# Shaping a minibinder against ribosomal protein bL17

The site on bacterial large ribosomal subunit protein bL17 poses a problem of mixed chemistry: long, positively charged arginines and lysines stand among valines, leucines and alanines. A binder has to cover the hydrophobic groups while keeping the charges paired or exposed to water.

The target sequence: MRHRVNGNRLSRVYEVRKALIKNLETSLFKSERIVTTLAKAKVLRGSAEKLITLAKKGGLSNIRRIEQSIKEKSVLFKLLNVIAPRFKDRNGGYTRIIKYKNRKGDDALVVMIELVVRQKKEKKIKKGEKPEEKGKEAEAQAPAKK

The starting binder, 75 residues with three helices: HEEGEGDEEEDRRLEYIFYRLLKRMGGLDEEQIRKFVEEFKQYSREEKREVIRELMRELEKFEEFEEEYEEEEEQ

Backbone model:
Amino acid sequence: MRHRVNGNRLSRVYEVRKALIKNLETSLFKSERIVTTLAKAKVLRGSAEKLITLAKKGGLSNIRRIEQSIKEKSVLFKLLNVIAPRFKDRNGGYTRIIKYKNRKGDDALVVMIELVVRQKKEKKIKKGEKPEEKGKEAEAQAPAKK
Amino acid sequence: HEEGEGDEEEDRRLEYIFYRLLKRMGGLDEEQIRKFVEEFKQYSREEKREVIRELMRELEKFEEFEEEYEEEEEQ
């Protein structure tokens, strides 16, 4: 049952790794943004984007493959019917990784990974994200004169 | 293959280490951790040590340090 490892018990470590990745996938699709280590985010990015691609293609075989990773039915439904449609005009690049900790103490490099197109559920909206209301109006828009 | 009383302490120690490693990986829920630990308890001590060794290698791939142990490495 294990591929090239003869020890039966070593498949247990693979199962732990798989369980971790599946949980990360489910969490990412459920909240659309999670905080984790950079190493986990890199692995999650690849696996999550494959699931989005499968969801975009649809069909029973692709859905079954998604079900092997996404166990929560509500998250599966969201991936197929809410998340995947957001990316019908995009081919890849469905997630992004953002440095979350910028001081020290992030030797584990804590990052945020999120869907590039997310539903807006930031409940702490400070009266219209005005922090950039003065920094993004002039030269930020003048890229056309090139 | 002789059974001393130290067998139980070593088993508990290995089980604790395994549990701690699973917690440090982060991202596993309690039910998953419990299932993995219950299965781990059934391994022989030698198997337990081997699984721990391999799990530590997997942790290195993920760089699982939730603690900022050296958030102060620059002056």

All structures and binding effects here were predicted, and none was measured. Each candidate carried several swaps in the binder and was compared with the baseline, the best design up to that point.

## E58L/F62N/E71Q/E72Q

With E58L/F62N/E71Q/E72Q, predicted affinity for the target worsened. In the binder's third helix, Glu58 had formed a salt bridge with target Arg17, and Phe62 had packed against target Arg17, Ala39, Lys40 and Val43. Positions 71 and 72 had no steady contacts. The candidate could not be placed reliably, perhaps because a small, polar asparagine cannot cover the same surface as a ring.

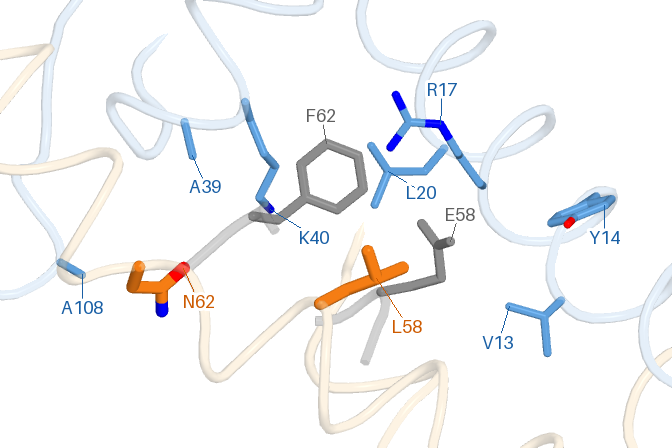
F62N and E58L overlaid on the baseline pose near target Arg17, Ala39 and Lys40, with old side chains gray, new ones orange and target residues blue. The close-ups each come from a single predicted structure, whose polar contacts are dashed; some don't hold up in repeat predictions, and the text doesn't count them.

## L28V/K61R/E63Y/E64R

Applied to the baseline, L28V/K61R/E63Y/E64R yielded a much looser predicted binder, with an uncertain pose. Binder Leu28, in a loop, had rested on target Ala19 and Leu20, which the shorter valine may have struggled to reach. The other three positions had made little or no contact.

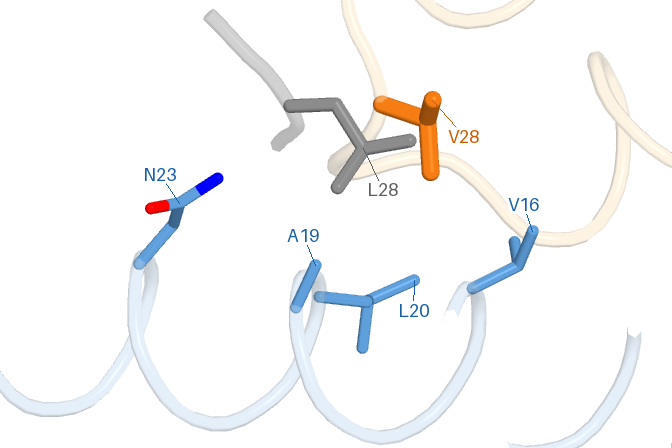
L28V beside target Ala19 and Leu20.

## F36E/E63D

For F36E/E63D, the predicted outcome was a large loss of affinity, and no dependable pose emerged. Phe36, on the binder's second helix, had covered target Glu15, Val16 and Ala19, whereas Glu63 only grazed target Ala39. Glutamate at 36 would bring a charge to a largely hydrophobic patch, beside another acid.

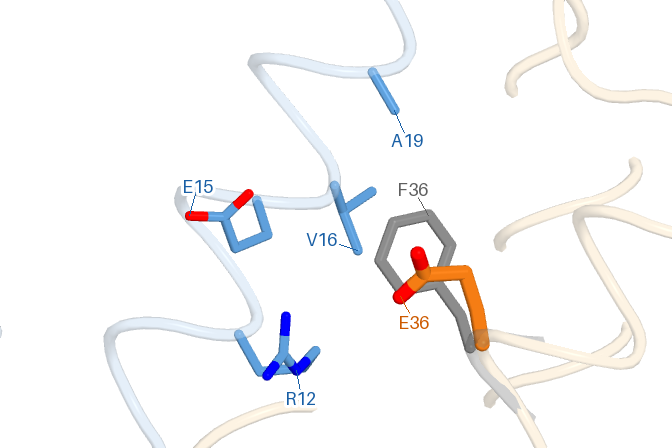
F36E overlaid on the baseline pose near target Glu15, Val16 and Ala19.

## F36V/E47L

F36V/E47L made a far worse binder in the model, again without a clear placement. Valine kept binder position 36 hydrophobic but lacked the ring's breadth, while Leu47 could not preserve the salt bridge to target Arg9. Their effects could not be separated.

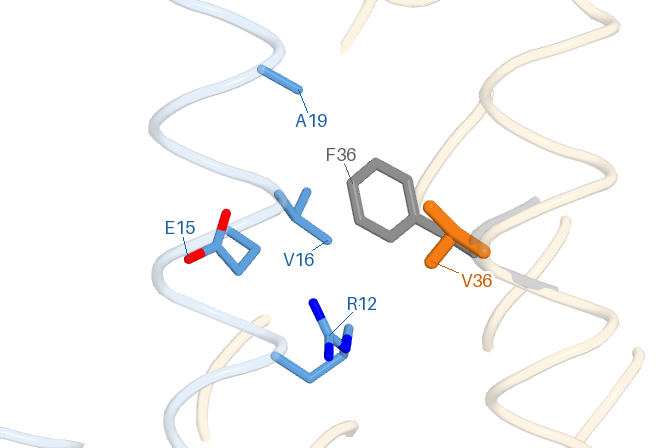
F36V overlaid on the baseline pose near target Glu15, Val16 and Ala19.

## E54D/L55F/E68V/E71N

With E54D/L55F/E68V/E71N, computed affinity fell. Binder Glu54 had lain against target Leu10 and binder Leu55 against target Val13, while positions 68 and 71 had no regular partners. Shortening one contacting residue and enlarging its neighbor may have spoiled the fit, though the pose was too uncertain to tell.

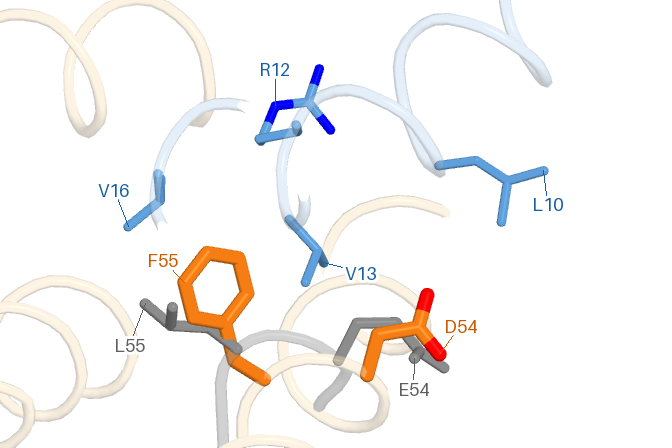
L55F and E54D near target Leu10 and Val13.

## Y43L/E58M

Y43L/E58M yielded a tighter predicted binder and became the baseline. In a binder loop, Tyr43 had packed on target Arg9 and Arg12 and hydrogen-bonded to the latter; leucine kept only the Arg12 packing. Binder Met58 traded the Arg17 salt bridge for packing on target Val13 and Arg17. An arginine's stem is hydrocarbon, so a flexible methionine can plausibly cover it along with the valine. The pose also shifted, bringing binder Glu66 against target Ala39.

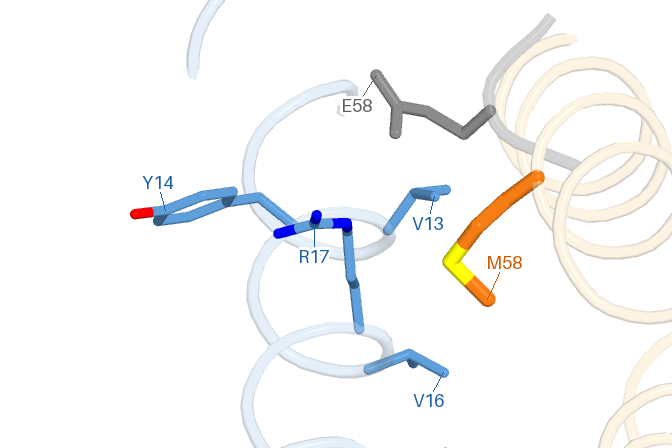
E58M beside target Val13 and Arg17.

## L22M/F36A/V51A/E63P

The prediction for L22M/F36A/V51A/E63P was a steep loss of affinity, with no trustworthy pose. Binder Leu22, in the first helix, and Phe36 had both packed on target Val16, and binder Val51 on target Arg9. The alanines removed packing surface, and proline could have distorted the third helix.

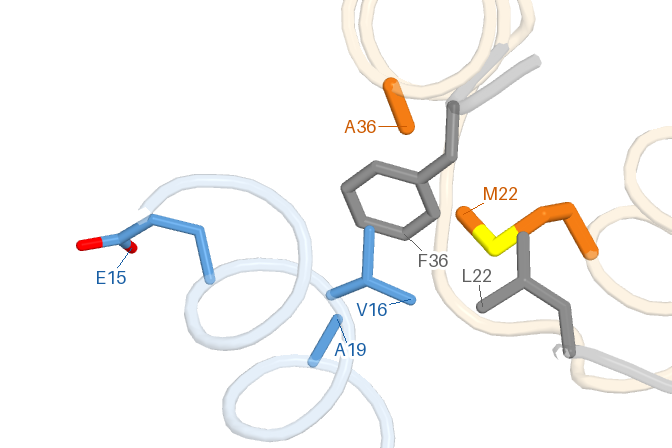
F36A and L22M near target Glu15, Val16 and Ala19.

## R24L/F36W

R24L/F36W gave a much worse predicted binder whose placement was unresolved. Binder Arg24 had no steady target contact, so suspicion fell on Trp36. Acidic, smaller and larger replacements had now all accompanied losses, suggesting that the patch around target Val16 suited phenylalanine's particular shape.

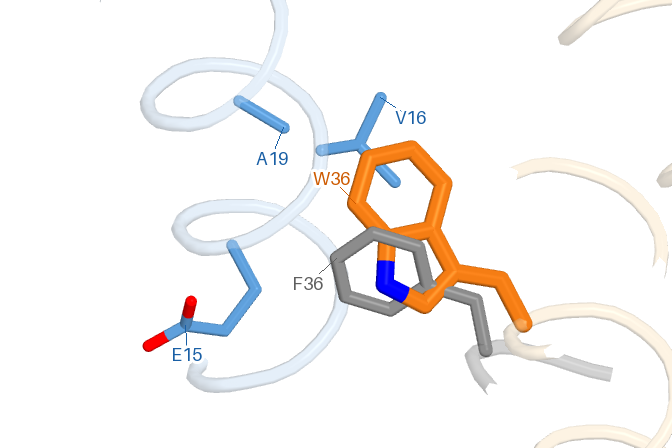
F36W beside target Glu15, Val16 and Ala19.

## E47M/L55V

With E47M/L55V, modelled affinity dropped sharply and the pose became unreliable. Met47 removed the binder's charge pairing with target Arg9. Binder Leu55 had only brushed target Val13 and Val16 in this baseline, but valine, branched close to the backbone, is less favorable in a helix.

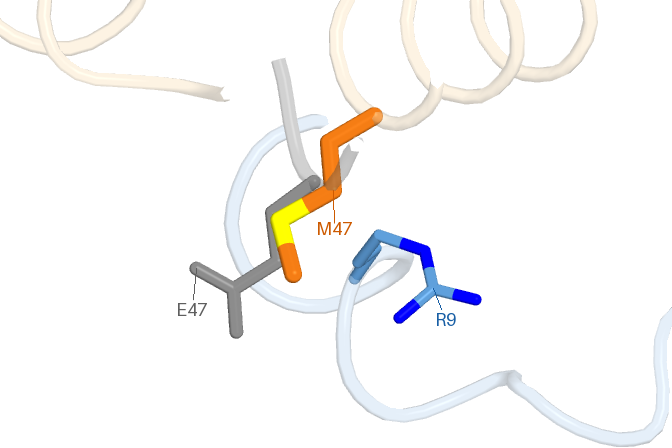
E47M beside target Arg9.

## L28F/L55S

L28F/L55S produced a far looser predicted binder, lacking a credible pose. The ring at binder position 28 may have crowded target Ala19 and Leu20, while Ser55 removed hydrophobic bulk near target Val13. Neither smaller nor larger replacements for Leu28 had fared well, although neither was tested alone.

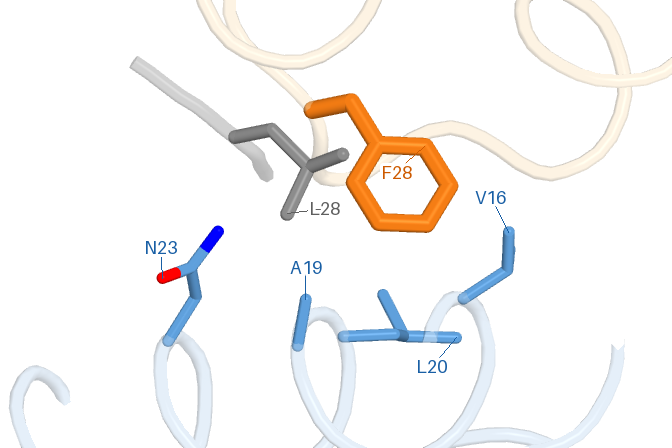
L28F beside target Ala19 and Leu20.

## E47R/E66D

For E47R/E66D, the predicted outcome was a gain of affinity, and both swaps were carried forward. Binder Arg47 gave up the salt bridge to target Arg9 and merely skimmed target Asn8. The pose shifted, and binder Val51 also left Arg9. Meanwhile binder Asp66 kept its packing on target Ala39, added Leu38 and hydrogen-bonded to the Ala39 backbone. Short acids are well suited to accepting backbone hydrogen bonds, which may explain the gain. The Arg9 salt bridge appeared dispensable, so its removal need not explain the earlier losses.

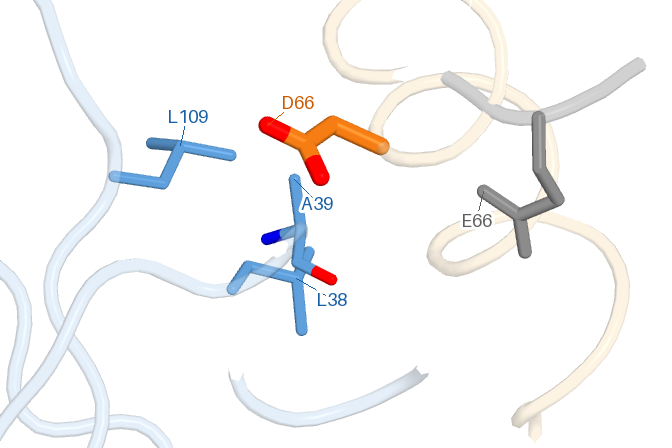
E66D near target Leu38 and Ala39, with the old binder overlaid on the new pose.

## V51T/E67R/E70G/E74N

V51T/E67R/E70G/E74N made a better predicted binder and took over as the baseline. On the binder's third helix, Thr51 added a light touch on target Arg12 to that on Val13, and Gly70 added one on target Leu38 to that on Leu109. Binder Asn74 newly packed on target Lys99, Arg67 stayed clear, and Tyr69 lost target Lys42. These modest changes offered no clear explanation.

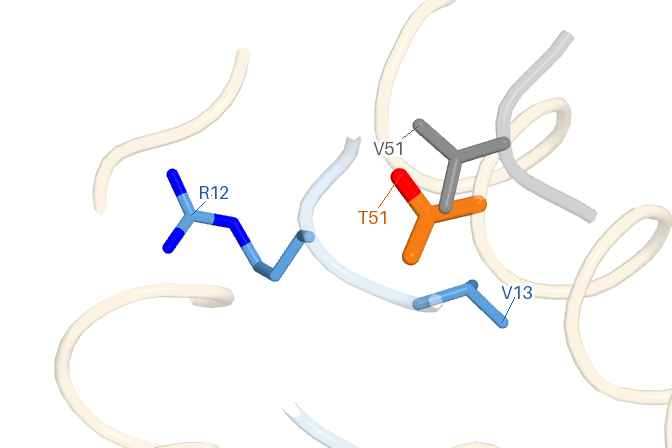
V51T near target Arg12 and Val13.

## M25L/F65I

With M25L/F65I, predicted affinity improved, and the baseline advanced again. Binder Leu25 lost methionine's contact with target Val16 but kept the packing on target Leu20 and a backbone hydrogen bond to target Lys40. Binder Phe65 had lain on target Ala39 and Lys42; isoleucine lay on Leu38 and Ala39 instead. Binder Tyr69 also gained target Leu109, so better hydrophobic packing around the two target leucines may have helped.

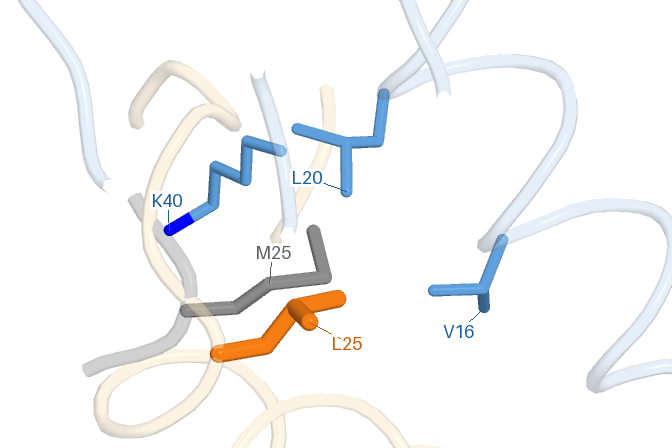
M25L near target Val16, Leu20 and Lys40.

## L55K/F62W

Applied to this baseline, L55K/F62W yielded a much looser predicted binder. Binder Lys55 exchanged packing on target Val13 for a hydrogen bond to its backbone and packing on Val16. Binder Trp62 retained target Ala39, Lys40 and Val43 and added Leu20. The extra contacts did not explain the loss; burying a charge or accommodating the larger ring may have been costly.

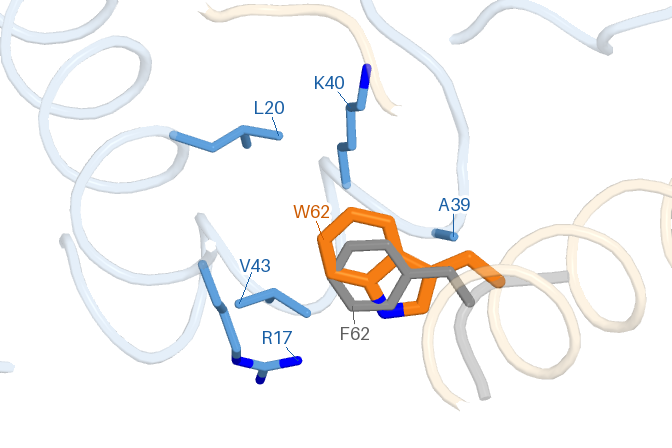
F62W among target Leu20, Ala39, Lys40 and Val43.

## I52V/E64R

The predicted outcome for I52V/E64R was essentially no change in affinity, and the baseline stayed. Neither third-helix position contacted the target steadily before or after. This also suggested that E64R had not driven the loss when it accompanied L28V.

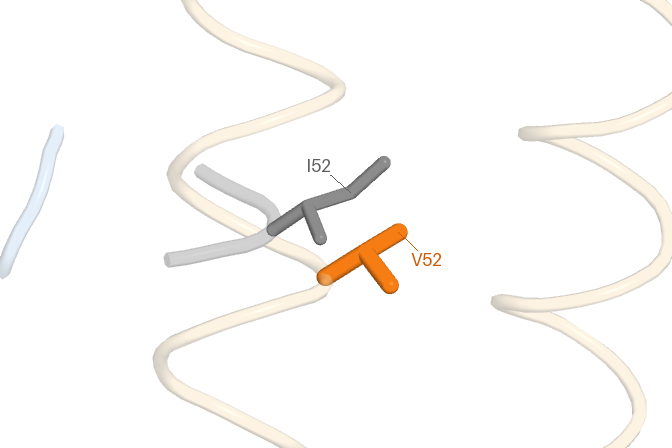
I52V, with no target residue close enough to be drawn.

## F62Y/D66Q

F62Y/D66Q gave a worse predicted binder. Binder Tyr62 kept target Ala39 but lost Lys40 and Val43. Binder Asp66 had been hydrogen-bonding to the backbone of target Leu38 and Ala39; the longer glutamine instead packed on Leu38 and bonded to the target's Leu109 backbone. Either disruption could have mattered.

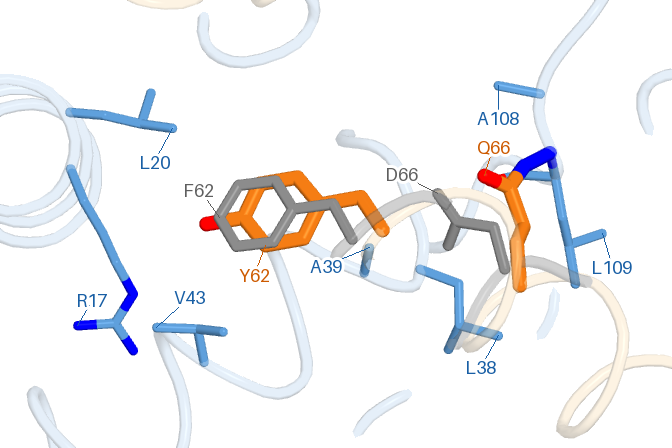
D66Q and F62Y near target Leu38, Ala39, Val43 and Leu109.

## G26F/L43W/Y69I/E73D

With G26F/L43W/Y69I/E73D, computed affinity worsened greatly, leaving no convincing pose. In the binder's loops, bulky rings replaced Gly26, close to target Leu20 and Lys40, and Leu43, against target Arg12. Binder Tyr69 had spanned target Leu38, Lys99 and Leu109, and binder Glu73 had packed on Lys99; both became shorter. Crowding and lost reach were both plausible causes.

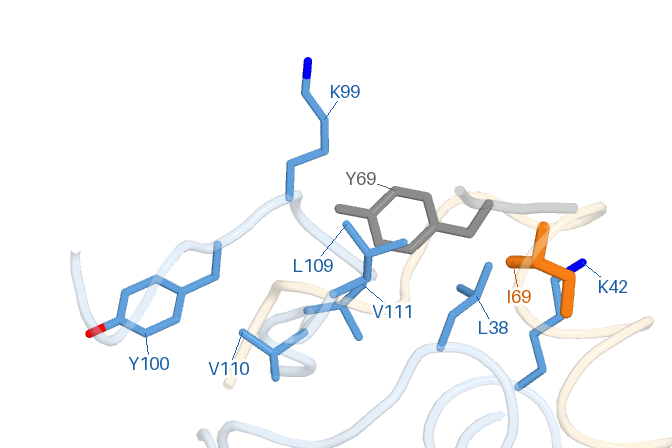
Y69I overlaid on the baseline pose near target Leu38, Lys99 and Leu109.

## What this target wants from a binder

The best design was the baseline established by M25L/F65I, which also carried Y43L/E58M, E47R/E66D and V51T/E67R/E70G/E74N. It was predicted to bind far better than the start, with a confidently modelled interface.

Its sequence: HEEGEGDEEEDRRLEYIFYRLLKRLGGLDEEQIRKFVEEFKQLSRERKRETIRELMRMLEKFEEIDREYGEEENQ

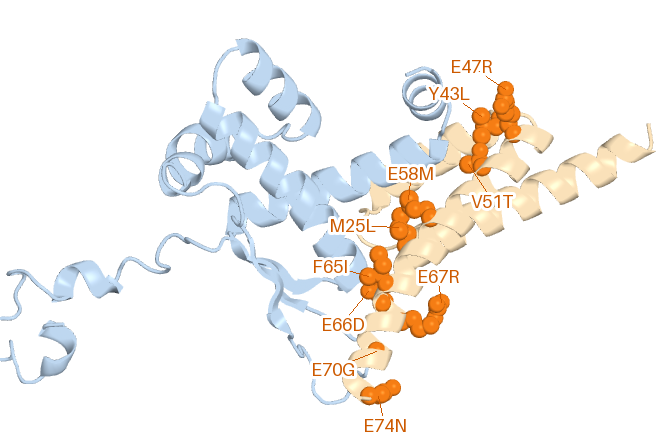
The final complex, with the target pale blue, the binder pale orange and side chains that differ from the start as orange spheres.

Because swaps came in groups, individual preferences remained inferences. The predictions favored hydrophobic cover of the target's Val13, Val16, Ala19 and Leu20, supplied by binder leucines at 22, 25, 28 and 55, Met58 and Phe36. They also favored binder Phe62 against target Ala39, Lys40 and Val43, and binder Ile65 and Tyr69 around target Leu38.

The favored polar contacts included a short acid at binder position 66, bonded to the target's Leu38 and Ala39 backbone. Binder Gly27 and Gln32 kept hydrogen bonds to target Asn23, and binder Glu54 formed one to target Ser11. The target's Arg12 and Arg17 were met by packing from binder Leu43, Thr51 and Met58, with the starting salt bridges gone.

The predictions argued against replacing binder Leu28, Phe36, Leu55 or Phe62, since every candidate that did so lost ground, even with similar side chains. They favored a close fit at these positions over added bulk or charge.